# Mutating a nanobody against a Brevibacillus ABA sandwich protein

The surface this nanobody covers is made mostly of β-strands, bordered by loops and a little helix, with hydrophobic and aromatic side chains lying among charged ones. It belongs to a phage ABA sandwich domain-containing protein from Brevibacillus.

Target sequence: MTEQQIIETLATKVMGWEKRDLQELDYWYHDGKVICRRGNWNPLQNKADAWMIVKKLEQEFDAVCLMKEGEEWRFYVGRYDADEYEATAPTAQEAICNVAIKAVEATE

Starting nanobody (VHH): QVQLVESGGGLVQPGGRLRLSCAASGFTGPAFYMQWYRQSPGTERELVAAIFIKSGKTDYGDSVKGRFTISRDNAKTTVYLEMNSLKPEDTATYYCSAIYGREQYWGRGTQVTVSS

Folding the sequences together gives this model.
Amino acid sequence: MTEQQIIETLATKVMGWEKRDLQELDYWYHDGKVICRRGNWNPLQNKADAWMIVKKLEQEFDAVCLMKEGEEWRFYVGRYDADEYEATAPTAQEAICNVAIKAVEATE
Amino acid sequence: QVQLVESGGGLVQPGGRLRLSCAASGFTGPAFYMQWYRQSPGTERELVAAIFIKSGKTDYGDSVKGRFTISRDNAKTTVYLEMNSLKPEDTATYYCSAIYGREQYWGRGTQVTVSS
Repeated sequence: MTEQQIIETLATKVMGWEKRDLQELDYWYHDGKVICRRGNWNPLQNKADAWMIVKKLEQEFDAVCLMKEGEEWRFYVGRYDADEYEATAPTAQEAICNVAIKAVEATE
Repeated sequence: QVQLVESGGGLVQPGGRLRLSCAASGFTGPAFYMQWYRQSPGTERELVAAIFIKSGKTDYGDSVKGRFTISRDNAKTTVYLEMNSLKPEDTATYYCSAIYGREQYWGRGTQVTVSS
């Protein structure tokens, strides 16, 4: 997947956001409200944006943990008696995003 | 009270074997993910081995692949580290770690010394 495809999947499938185009401007929407300009949200690079994903996953999983393992990061989510997902990456943001992608792809 | 207790460390000659144990207590049910880390003085703590308690899937640090094996007991409250073909560079304090909920828990560590 390209970086843009990852970001769009996370926004729509994890966060539940919708694309809206108003005149010449592009937005993410949720519950009839503007969230942000679509180009202003990038959880692969921005820690605060990635943390929004963490907070969303905490609503769906029994265990959610970000771990520093030497020079890499590991992110883990799991449900009792069900699925679990993990990934390692050079940044926390990438580990979080990679796990979130795995989780949404497994539900379909 | 949540506790992780390591045991099985000691002094062993190069080429020797040791088995470490980590017993988890005070938790409601099994951990999700348990790991062994090690640290020598003046170095950062490094991952040695990890096990996903439910699935049994394992992961290893490159320096120990083929020599160390992580496993769990049937009750899924204890993990083991079988260490074979030990080398002087394996000398370190070995720490057990576990993921429960939103927290990573740590044991106090057990010393492994590989020396002639």

All structures and outcomes here are computed, not measured in an assay. Residues are numbered sequentially along each chain, not by an antibody scheme. Each mutant is made from the incumbent, the best nanobody so far.

1. If the Y33H+G101D mutant were built, would it bind better than the starting design? Probably not; it is predicted to fall short. In CDR1, Y33 rests against target M67, R74 and Y76 and hydrogen-bonds to R74, while G101 in CDR3 pairs backbone to backbone with target V64. The mutant has no reliable modelled pose, and neither mutation can be blamed alone.

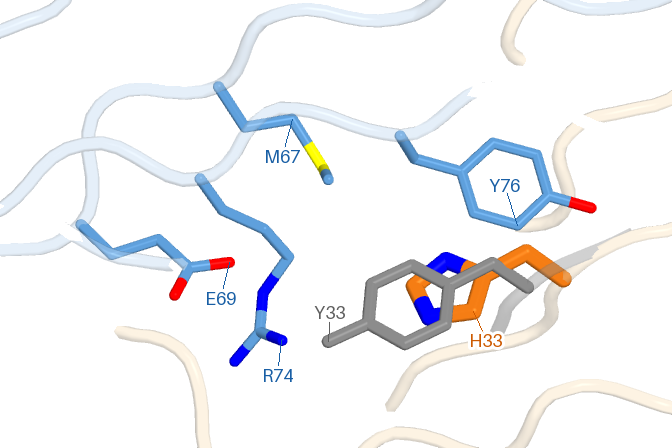
Y33H near target M67, E69, R74 and Y76, with the old side chain gray, the new one orange and target residues blue. In every panel, a dashed line is a polar contact in that particular model; some don't hold up in repeat predictions, and the text doesn't count them.

2. Is it true that S55N+R102Y would leave binding unaffected? Yes, predicted binding is essentially unchanged, so the starting design stays. In CDR2, S55 hydrogen-bonds to target E84, which asparagine only grazes. In CDR3, R102 lies against target E58 and hydrogen-bonds to the backbone of E58 and D62. Tyrosine keeps the E58 contacts, bonds to target F61 instead of D62, and adds packing against A63 and V64. A loss and a gain may be cancelling.

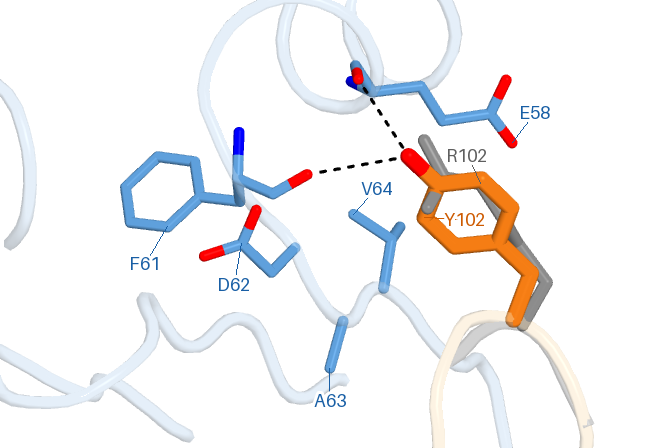
R102Y with target E58, F61, D62, A63 and V64.

3. How does R102Y alone bind compared with the incumbent? It is predicted to bind more tightly, and becomes the incumbent. Tyrosine again bonds to the backbone of target E58 and F61 and covers A63 and V64, while binder F32 gains contact with target D62. The ring probably suits this small nonpolar patch better than arginine does. The comparison also suggests that S55N was offsetting the benefit.

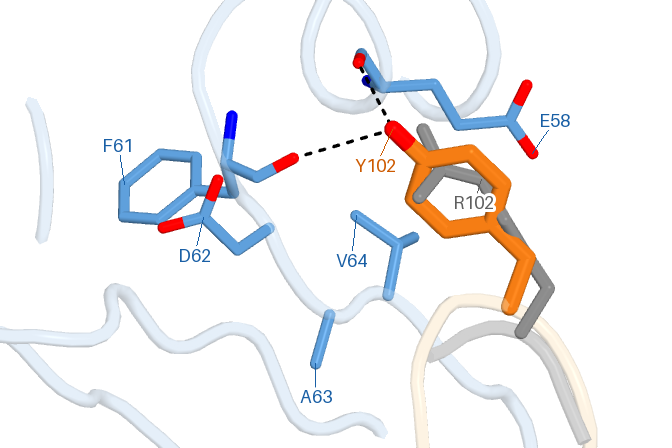
R102Y beside target E58, F61, D62, A63 and V64.

4. Is F52Y+G101L good or bad for binding? Very bad, by prediction. F52 in CDR2 lies across target Y76, E84 and E86, and binder G101 bonds to the backbone of target V64. The mutant cannot be placed with confidence. Leucine may crowd the close approach that glycine allows, but the added hydroxyl at position 52 could also matter.

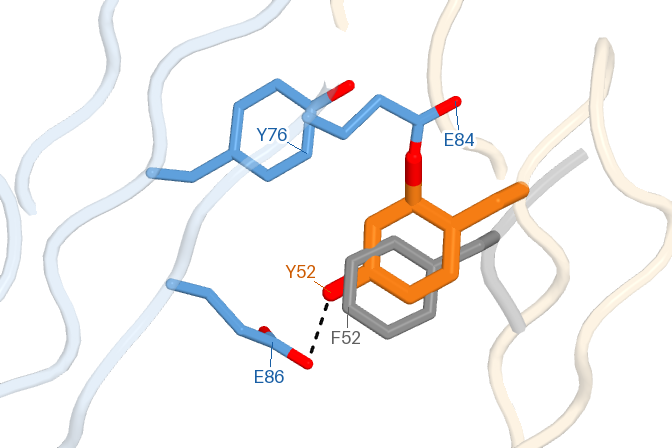
F52Y with target Y76, E84 and E86.

5. Would Y102T hurt how the nanobody sticks to the target? Yes, it is predicted to hurt. Threonine still touches target V64 but gives up tyrosine's backbone hydrogen bonds and its packing against target E58 and A63, probably because it is too short. New polar contacts from binder K54, S55 and K57 do not make up the difference.

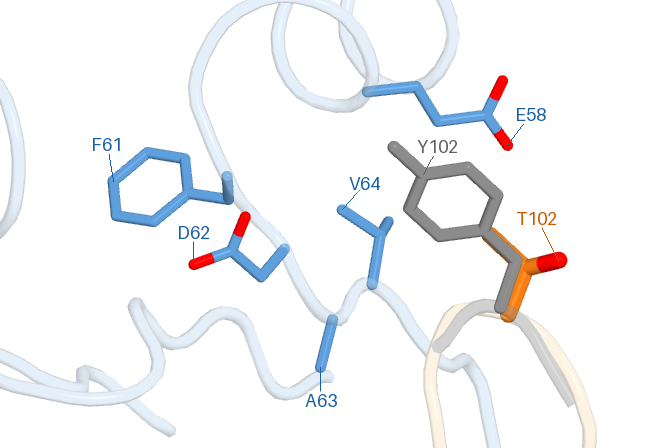
Y102T with target E58, F61, D62, A63 and V64.

6. Assuming the Q104R mutant were made, would it beat the incumbent? Probably not; weaker binding is expected. Q104 in CDR3 leans on target M67, and a longer, charged side chain may fit poorly beside that methionine. No dependable pose is available to confirm this.

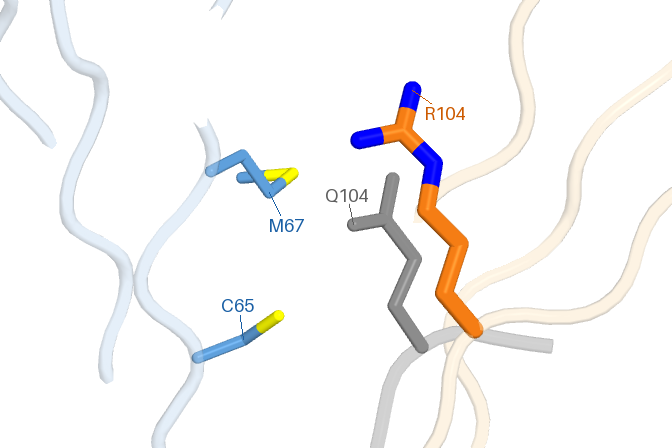
Q104R near target C65 and M67.

7. Is it true that K54V would make no difference to binding? No, predicted binding drops sharply. K54 in CDR2 lies along target Y80 and hydrogen-bonds to its backbone. The mutant's placement is uncertain, but valine has neither the reach nor the amino group to make that bond, which may explain the drop.

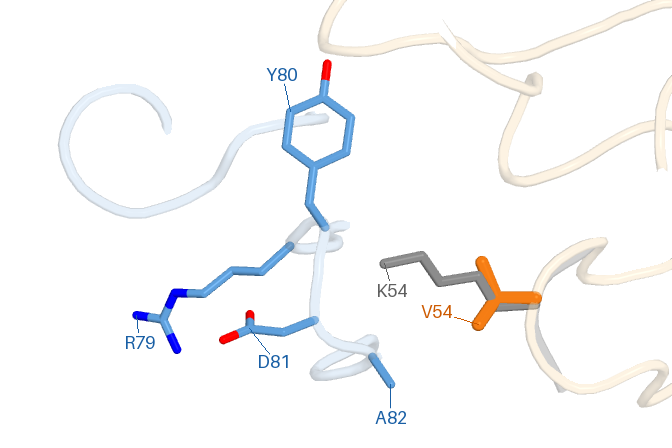
K54V laid onto the earlier design's pose, with target R79, Y80, D81 and A82.

8. How does Y100K+G101T compare with the incumbent? It is predicted to bind far more weakly, with no settled pose. Y100 in CDR3 only brushes target Y80, whereas its neighbour G101 makes the backbone bond to target V64. A branched threonine could distort that pairing, though losing the tyrosine may matter just as much.

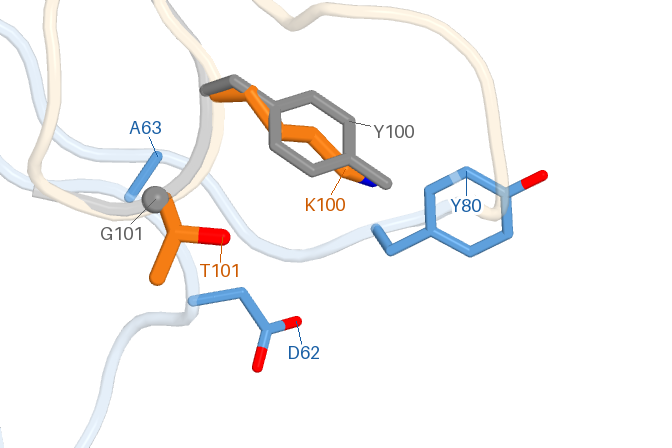
Y100K+G101T near target D62, A63 and Y80.

9. Is G29R+I99V good or bad for binding? Good, according to the prediction, and both mutations are carried forward. In CDR1, G29 has no steady contact, but arginine reaches target Y80, and the backbone of binder P30 gains a hydrogen bond to the same residue. In CDR3, the smaller valine keeps isoleucine's contacts with target C65 and M67. The added hold on Y80 is a plausible cause, but neither mutation is tested alone.

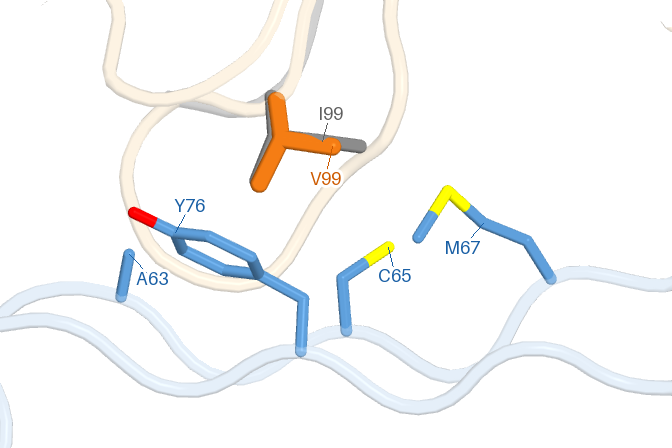
I99V with target A63, C65, M67 and Y76.

10. Would K54L weaken the nanobody's hold on the target? Yes, it is predicted to weaken it greatly. In this incumbent, K54 hydrogen-bonds to the backbone of target R79, Y80 and A82. Leucine, like valine, yields no trustworthy pose, suggesting that this target loop needs lysine's hydrogen-bonding tip and that hydrocarbon alone is no substitute.

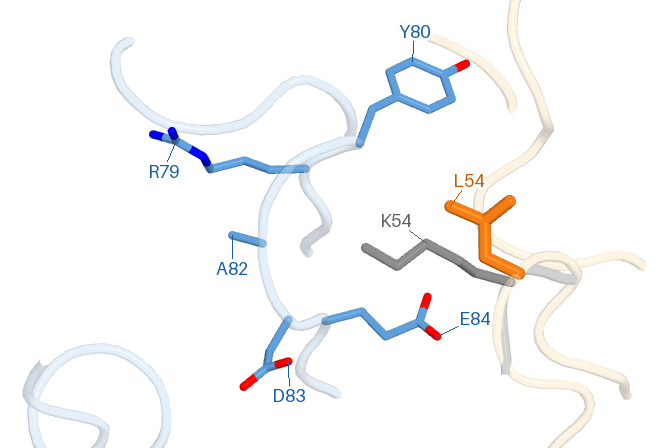
K54L laid onto the earlier design's pose, with target R79, Y80, A82, D83 and E84.

11. If the Y100D mutant were built, would it outdo the incumbent? Probably not; its computed binding falls far short. Binder Y100 hardly meets target Y80 and the mutant has no clear pose, so the contacts do not explain the loss. The ring may support the shape of CDR3, or a negative charge may be unwelcome near this acidic surface.

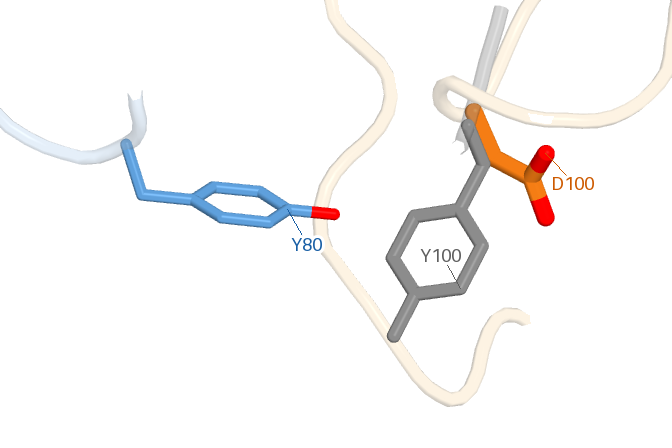
Y100D with target Y80.

12. Is it true that V99L would leave binding as it is? No, binding is expected to fall steeply. Binder V99 sits against target C65 and M67, and the leucine mutant cannot be positioned reliably. Valine and isoleucine both fit here and both branch at the β-carbon. Leucine is the same size as isoleucine but branches farther out, so shape is the likely problem.

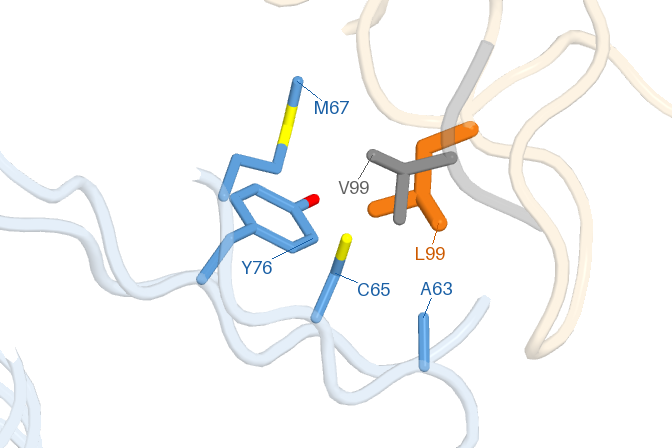
V99L with target A63, C65, M67 and Y76.

13. How does Y33E+F52W bind relative to the incumbent? Far more weakly, by prediction, and without a convincing pose. Both original rings touch target Y76, with binder Y33 also meeting target M67 and R74, and binder F52 meeting target E84 and E86. Glutamate may bury a charge beside the methionine, or tryptophan may be too bulky; their effects cannot be separated.

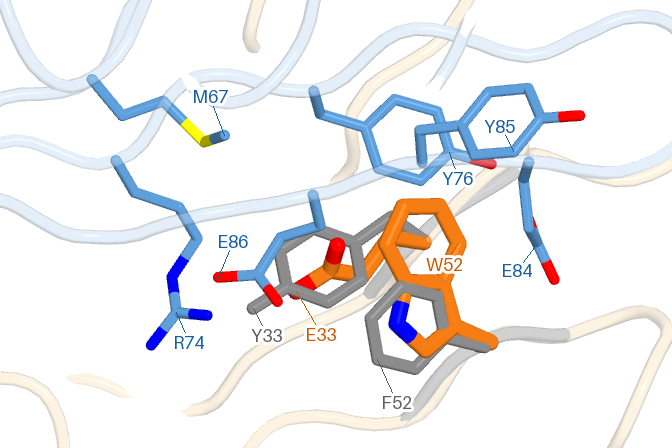
Y33E+F52W laid onto the earlier design's pose, with target M67, R74, Y76, E84, Y85 and E86.

14. Is Y33L good or bad for binding? Very good in the prediction, and the mutant becomes the incumbent. Leucine keeps the contact with target M67 but gives up those with R74 and Y76, including the hydrogen bond. Meanwhile, binder Q35 replaces framework Y37 as the hydrogen-bond partner of target E69. These contacts alone do not explain so large a gain. A compact nonpolar side chain may let the surfaces settle together better.

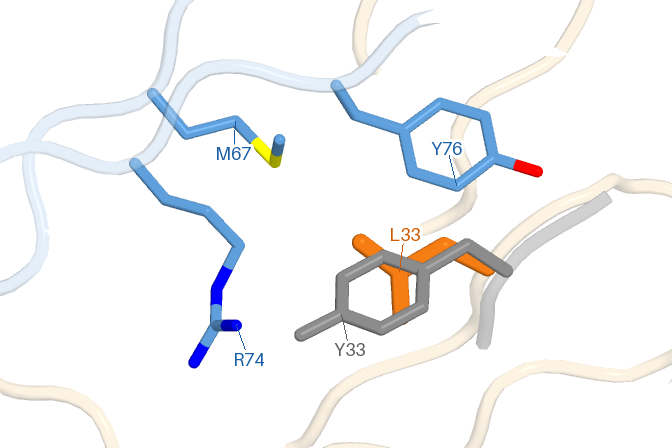
Y33L with target M67, R74 and Y76.

15. Would F32R hurt binding? Yes, it is predicted to hurt badly. F32 in CDR1 nestles among target D62, A63, Y76, G78, R79 and Y80. No firm pose emerges with arginine, which probably fills this hollow less well than a flat ring and would be costly to remove from water.

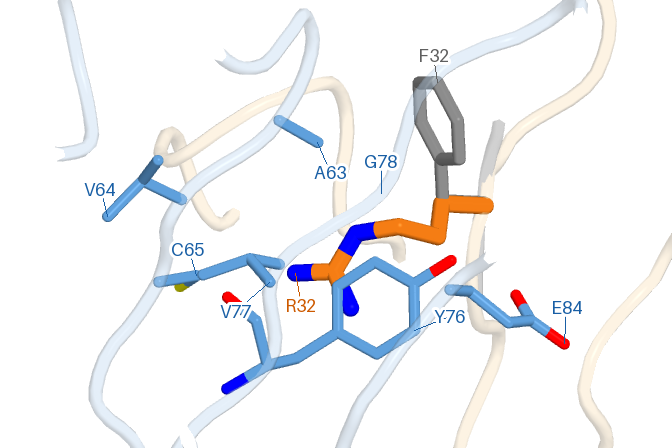
F32R laid onto the earlier design's pose, with target A63, V64, C65, Y76, V77, G78 and E84.

16. Assuming the F52R mutant were built, would it beat the incumbent? Probably not; it is predicted to bind more weakly. Arginine still touches target E84 and forms a salt bridge with E86, but it loses phenylalanine's contact with target Y76 and brings a positive charge close to target R74. Binder K57 also loses its own bridge to E86, so the new one seems merely to replace it.

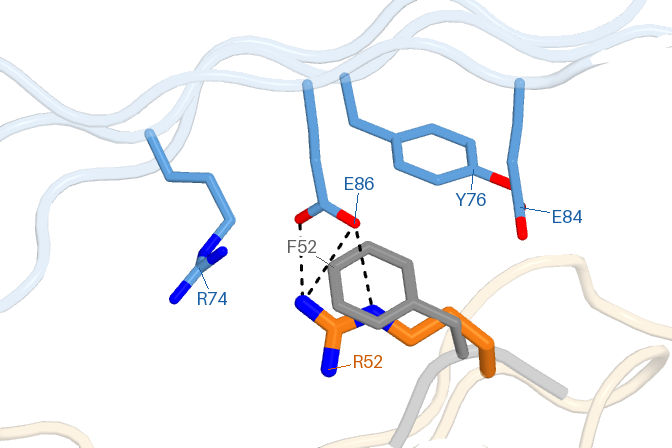
F52R with target R74, Y76, E84 and E86.

The best design overall is G29R+Y33L+I99V+R102Y. It has a confidently modelled interface and is predicted to bind far better than the start.

Final sequence: QVQLVESGGGLVQPGGRLRLSCAASGFTRPAFLMQWYRQSPGTERELVAAIFIKSGKTDYGDSVKGRFTISRDNAKTTVYLEMNSLKPEDTATYYCSAVYGYEQYWGRGTQVTVSS

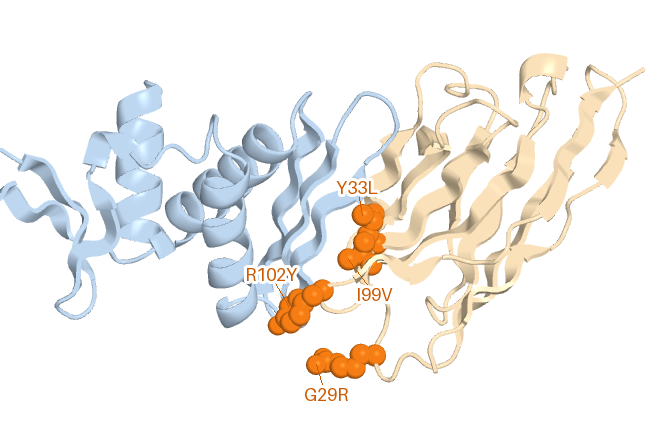
The whole final complex, with the target pale blue, the binder pale orange and side chains that differ from the start as orange spheres.

Against this target, the predictions favor a closely fitted nonpolar centre on the binder: aromatic F32 and F52 around target Y76, leucine at 33 against target M67, and a β-branched residue at 99 over target C65 and M67. They also favor hydrogen bonds to the target's backbone, from lysine at binder position 54, tyrosine at 102 and the main chain of G101. Glycine there looks worth keeping, although it is only ever replaced alongside another mutation. Binder Y100 also looks worth keeping despite its slight contact.

Around this centre, the final model places binder R29 against target Y80, and pairs binder E44, K57 and D59 with target K68, E86 and R74, respectively. In the binder, the predictions disfavor arginine at 32, 52 or 104, aliphatic residues at 54, leucine at 99, aspartate at 100 and threonine at 102.